# Editing a nanobody against YtxJ

The target is the bacillithiol system redox-active protein YtxJ from a Flavobacteriales bacterium.

Target sequence: MNWQALNDTGQLEKIKTSSNNPDFLGILIFKHSTRCATSAMVLERLERGWSYSDSQLPVYFLDLLCFPSVSDEIASVFGVQHESPQVLVIKDGICVYTDSHTAISVKRLTDSIQSDNK

Starting nanobody, numbered sequentially rather than by an antibody scheme: DVQLQESGGGLVQAGGSLRLSCAASGSVSSFYLMGWWRQAPGKEREFVARITNGGTTQLADSVKGRFTISIDSAENTLALQMNRLKPEDTAVYYCFALERRRYWGQGTQVTVSS

All structures and outcomes here are computed predictions about the interface, not measurements.

## R102F

In the nanobody's CDR3, Arg102 rests against target Ile94 and Val96, pairs backbones with Val96 and forms a salt bridge with Asp116. What does phenylalanine do here?

It is predicted to impair binding, so the starting design remains the incumbent. The mutant cannot be placed reliably on the target. A rigid ring may fit poorly beside the paired backbones.

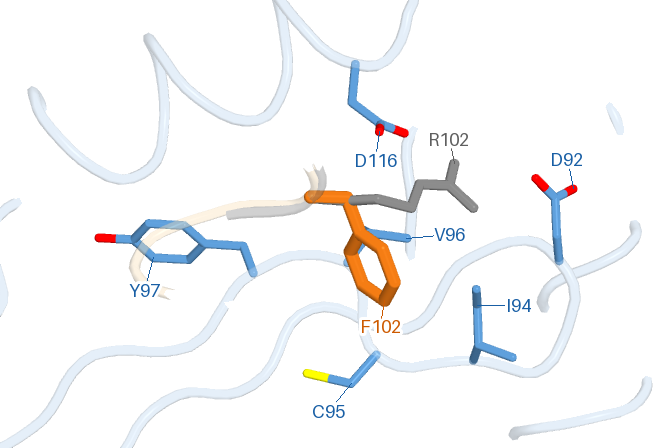
R102F laid onto the incumbent's pose near target Ile94, Val96 and Asp116, with the old side chain gray, the new one orange and target residues blue. These views use one predicted model apiece and draw its polar contacts as dashes; the text counts only contacts that most of the models share.

## L98M + R101K

Also in CDR3, Leu98 touches target Cys95 and Val96, and Arg101 hydrogen-bonds to target Ser115. How do two conservative edits fare together?

The modelled interaction gets weaker, and both are dropped. No dependable arrangement emerges, and neither edit can be blamed alone.

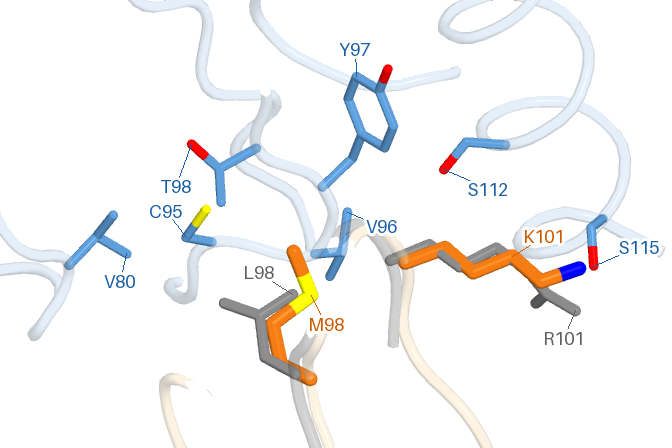
L98M + R101K with target Cys95, Val96 and Ser115.

## Y32F

Tyr32, in CDR1, lies against target Val80, Gln81 and Thr98. What follows from removing its hydroxyl?

The result is a predicted loss, and tyrosine stays. The mutant's contacts are uncertain, but a polar tip may matter here.

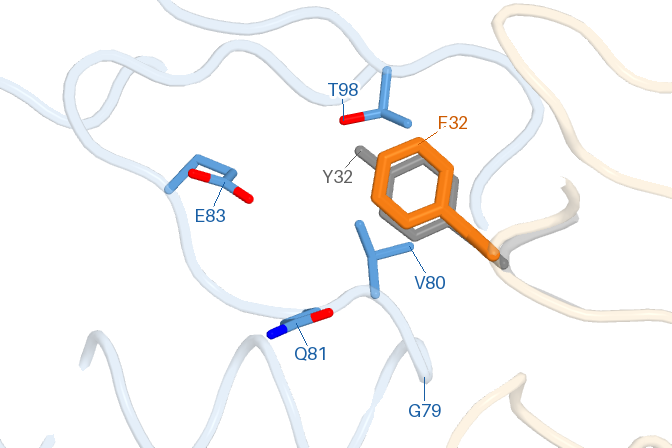
Y32F with target Val80, Gln81 and Thr98.

## Y32S

Serine offers a hydroxyl without the ring that meets target Val80, Gln81 and Thr98. How does it compare with Tyr32?

It is disfavored by the calculation and discarded. Its placement is unresolved, though serine is plausibly too short to reach this patch.

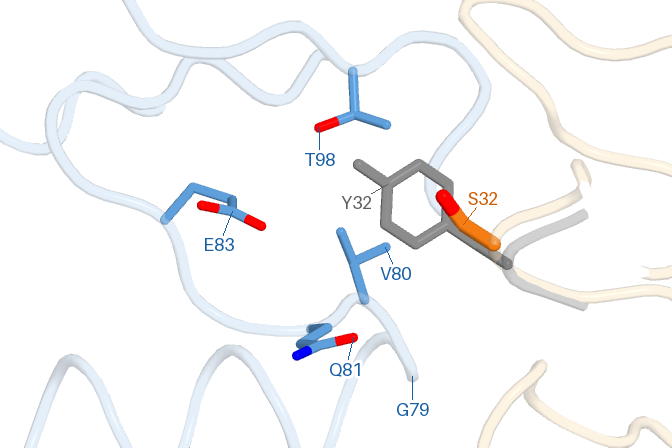
Y32S with target Val80, Gln81 and Thr98.

## R101M

Binder Arg101 hydrogen-bonds to target Ser115. What happens with uncharged, flexible methionine?

Predicted binding is about the same, so the incumbent stands. Met101 only grazes target Val96, Tyr97, Ser112 and Ser115, and binder Arg50 loses its bond to the target's Val77 backbone. The bond to Ser115 appears dispensable.

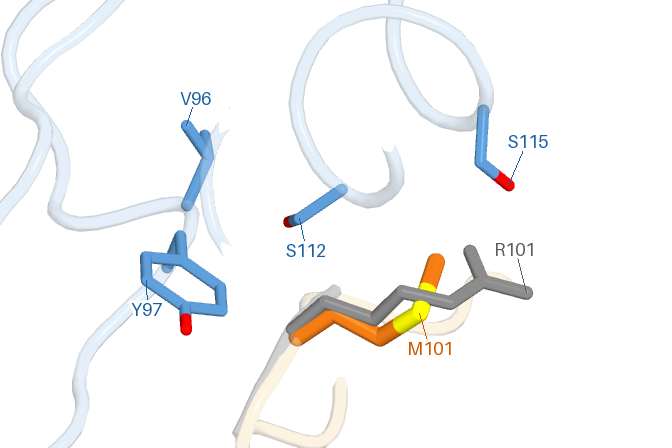
R101M with target Val96, Tyr97, Ser112 and Ser115.

## N53F

Asn53, in CDR2, just brushes target Gln81. What is the effect of a large aromatic group there?

The modelled interface deteriorates, and Asn53 is retained. Without a trustworthy model of this complex, the contacts do not explain why.

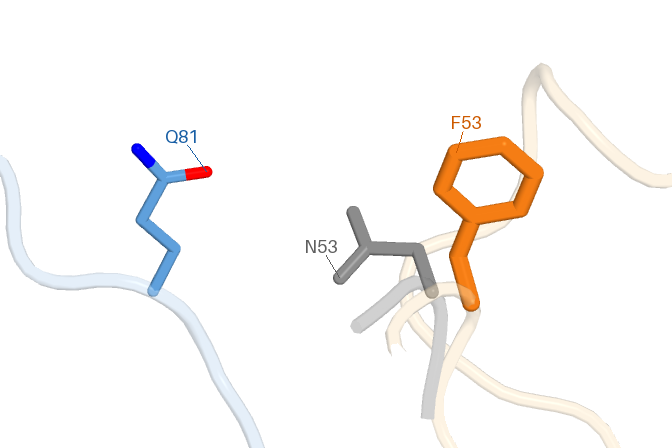
N53F with target Gln81.

## Y32Q + L33N

In CDR1, Tyr32 meets target Val80, Gln81 and Thr98, while Leu33 covers target Gly79. What if both become amides?

The pair is predicted to improve binding, and this mutant becomes the incumbent. Gln32 keeps contact with Val80 and hydrogen-bonds to the backbone of Gln81, while Asn33 bonds to the backbone of target Phe78 and Gly79. Amides probably suit this loop because its backbone offers available polar groups, although the credit cannot be divided between the edits.

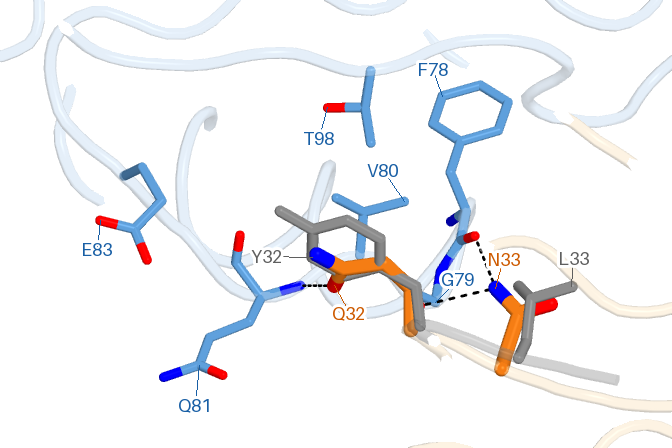
Y32Q + L33N with target Phe78, Gly79, Val80 and Gln81.

## R101Y

Binder Arg101 still hydrogen-bonds to target Ser115. How does tyrosine fare in its place?

It brings a predicted gain and is carried forward. Tyr101 settles against target Tyr97, Arg108 and Ser112 and hydrogen-bonds to the Arg108 backbone. Its ring and hydroxyl seem to bridge the target's strand and helix in a way methionine does not.

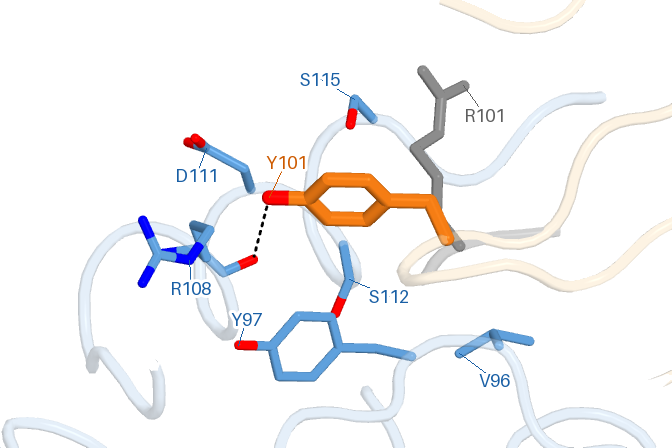
R101Y with target Tyr97, Arg108, Ser112 and Ser115.

## R50I

In the incumbent, Arg50 of CDR2 hydrogen-bonds to the backbone of target Ser76 and Val77. What does isoleucine change?

The modelled interaction gets much weaker, so arginine stays. Ile50 makes no lasting contact, although binder Thr52 gains one with target Gly79. Arginine's reach and hydrogen-bond donors likely suit the carbonyls near the end of this helix, and isoleucine has neither.

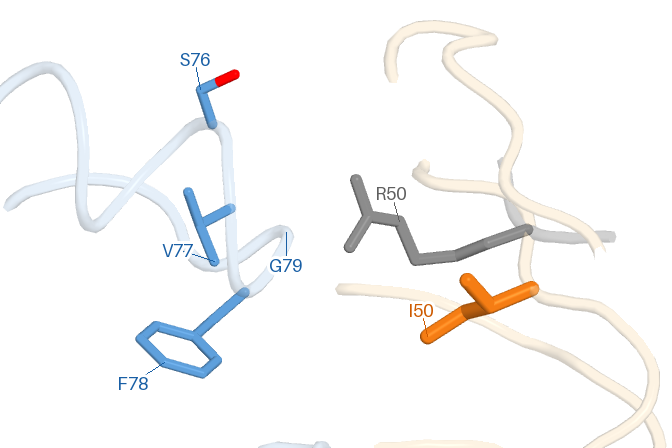
R50I with target Ser76, Val77, Phe78 and Gly79.

## N33I

Binder Asn33 bonds to the backbone of target Phe78 and Gly79. How does a similarly sized hydrophobic residue compare?

It is strongly disfavored by the calculation and is dropped. Ile33 touches Gly79 without those hydrogen bonds, and binder Gln32 loses contact with target Val80. This single edit suggests that the amide matters beyond filling space.

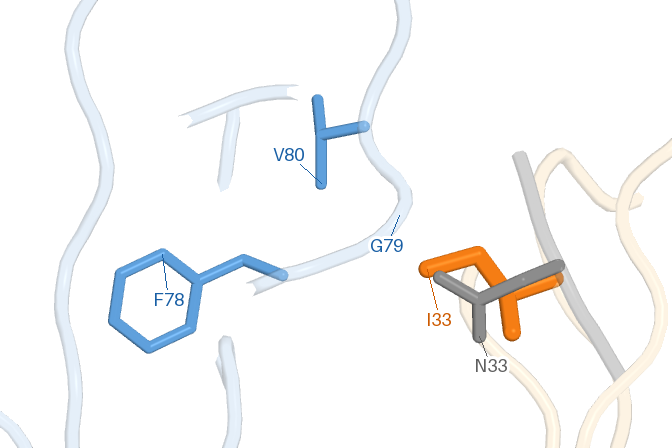
N33I with target Phe78, Gly79 and Val80.

## N33D + R100P

Binder Asn33 bonds to the target's Phe78 and Gly79 backbone. Arg100, in CDR3, pairs backbones with target Thr98, forms a salt bridge with Asp99, and touches Tyr97 and the like-charged Arg108. What do aspartate and proline do in their places?

They produce a large predicted loss, and neither is kept. No reliable complex emerges, and either edit could be responsible. Aspartate's charged side chain cannot donate hydrogen bonds, and proline lacks the backbone NH used in strand pairing.

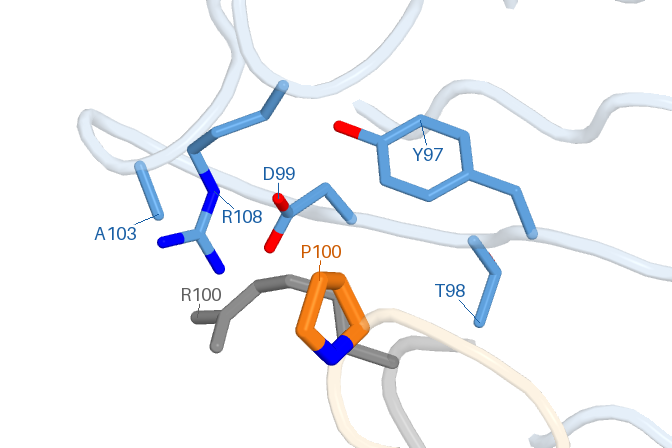
R100P with target Tyr97, Thr98, Asp99 and Arg108.

## R102L

Binder Arg102 lies on target Ile94 and Val96, with a backbone bond to Val96 and a salt bridge to Asp116. What happens with leucine?

The modelled interface improves, and Leu102 joins the incumbent. It keeps the packing and the backbone bond without the salt bridge, while binder Thr52 gains contact with target Gly79. An aliphatic side chain probably matches this hydrophobic patch. The earlier loss with phenylalanine may therefore reflect shape more than charge, though that edit is made in a different background.

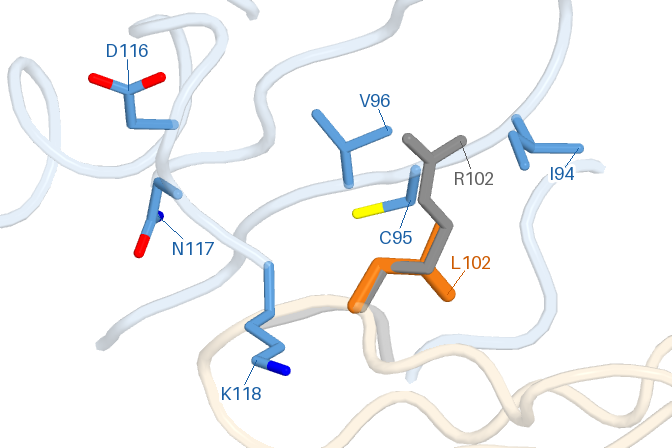
R102L with target Ile94, Val96 and Asp116.

## R100S

Binder Arg100 pairs backbones with target Thr98 and touches Tyr97, negative Asp99 and positive Arg108. What comes of shrinking it to serine?

The modelled interaction is essentially unchanged, and arginine remains. Ser100 keeps the backbone pairing and adds hydrogen bonds to the Thr98 backbone, Asp99 and Arg108, while binder Leu102 loses contact with target Ile94. New bonds and less repulsion may offset the lost salt bridge and packing.

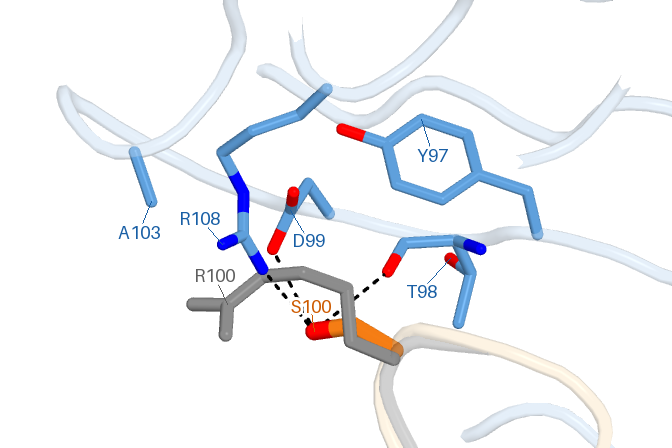
R100S with target Thr98, Asp99 and Arg108.

## T52S + G54D

In CDR2, Thr52 rests on target Gly79, and Gly54 has no consistent partner. What follows from trimming one and charging the other?

Together they are predicted to impair binding, so the incumbent holds. Ser52 scarcely reaches Gly79 and Asp54 finds no stable partner, though binder Arg50 gains contact with target Phe78. The cost could lie in losing either threonine's methyl group or glycine's flexibility.

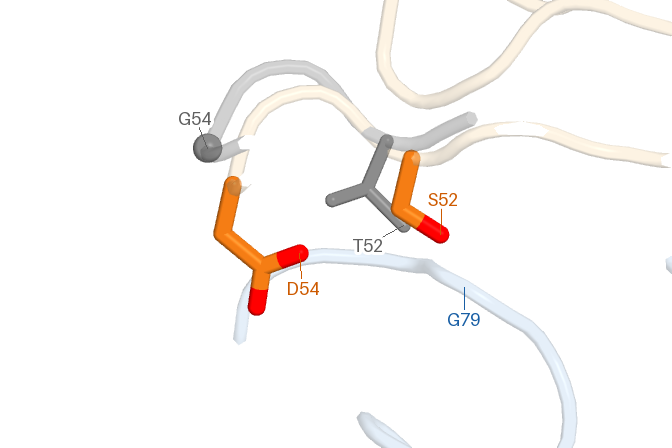
T52S + G54D with target Gly79.

## N33M + R100M

Binder Asn33 bonds to the target's Phe78 and Gly79 backbone, and binder Arg100 engages target Tyr97, Thr98, Asp99 and Arg108. How does methionine fare at both?

The modelled interface deteriorates sharply, and both edits are discarded. The mutant's position on the target is uncertain. Loss of the Asn33 bonds would fit the N33I result, but R100M may also contribute.

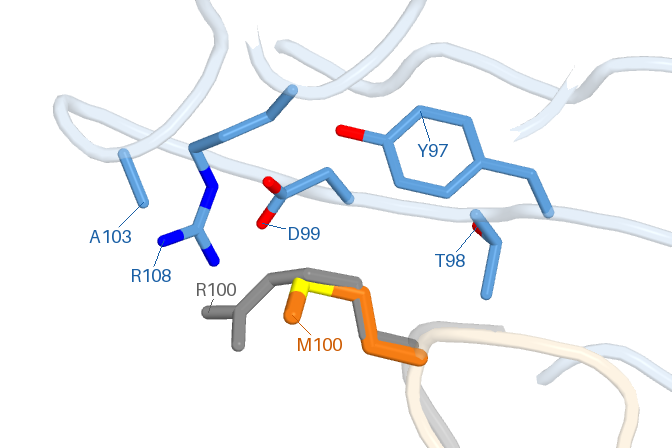
R100M with target Tyr97, Thr98, Asp99 and Arg108.

## Q58E

Gln58, in CDR2, lightly touches target Val77. What does a negative charge do here?

The calculation shows no clear preference, so glutamine stays. Glu58 makes no persistent contact, suggesting that this position is peripheral.

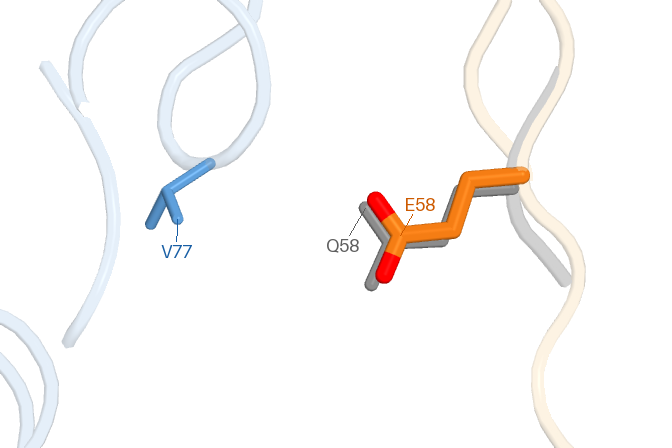
Q58E with target Val77.

## L102D

Binder Leu102 sits against target Ile94 and Val96 and pairs backbones with Val96. How does aspartate compare?

The predicted loss is large, and leucine is retained. The complex cannot be modelled with confidence, but a short, charged side chain would likely be costly to bury against this hydrophobic patch.

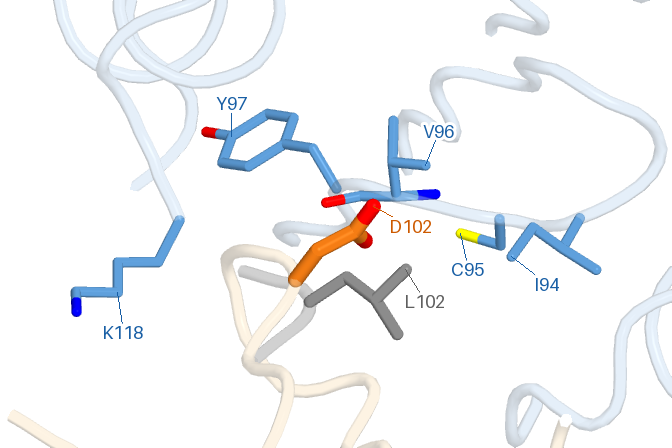
L102D laid onto the incumbent's pose near target Ile94 and Val96.

## Y32Q + L33N + R101Y + R102L

The best design carries these four edits. It is predicted to bind far better than the start, with moderate confidence in its modelled interface.

Final sequence: DVQLQESGGGLVQAGGSLRLSCAASGSVSSFQNMGWWRQAPGKEREFVARITNGGTTQLADSVKGRFTISIDSAENTLALQMNRLKPEDTAVYYCFALERYLYWGQGTQVTVSS

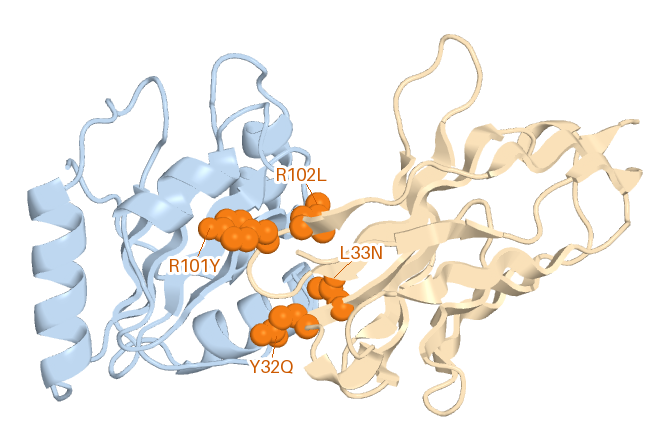
The whole final complex, with the target pale blue, the binder pale orange and the side chains that differ from the start as orange spheres.

Along the target's helix end and loop, from Ser76 to Gln81, the predictions favor binder side chains that hydrogen-bond to backbone: long Arg50 and the amide of Asn33, accompanied by Gln32. Binder Thr52 adds contact with target Gly79.

Along the target's strand, from Ile94 to Asp99, they favor backbone pairing through binder positions 100 and 102, with aliphatic leucine at 102 and tyrosine at 101 reaching the neighboring helix. Position 100 accepts arginine or serine. Binder Trp37 and Leu98 add hydrophobic contact, though neither is tested alone.

The predictions argue against hydrophobic replacements at binder positions 33 and 50, phenylalanine or serine at 32, phenylalanine at 53, and phenylalanine or aspartate at 102. Proline at 100 is also suspect, although it appears only alongside another edit.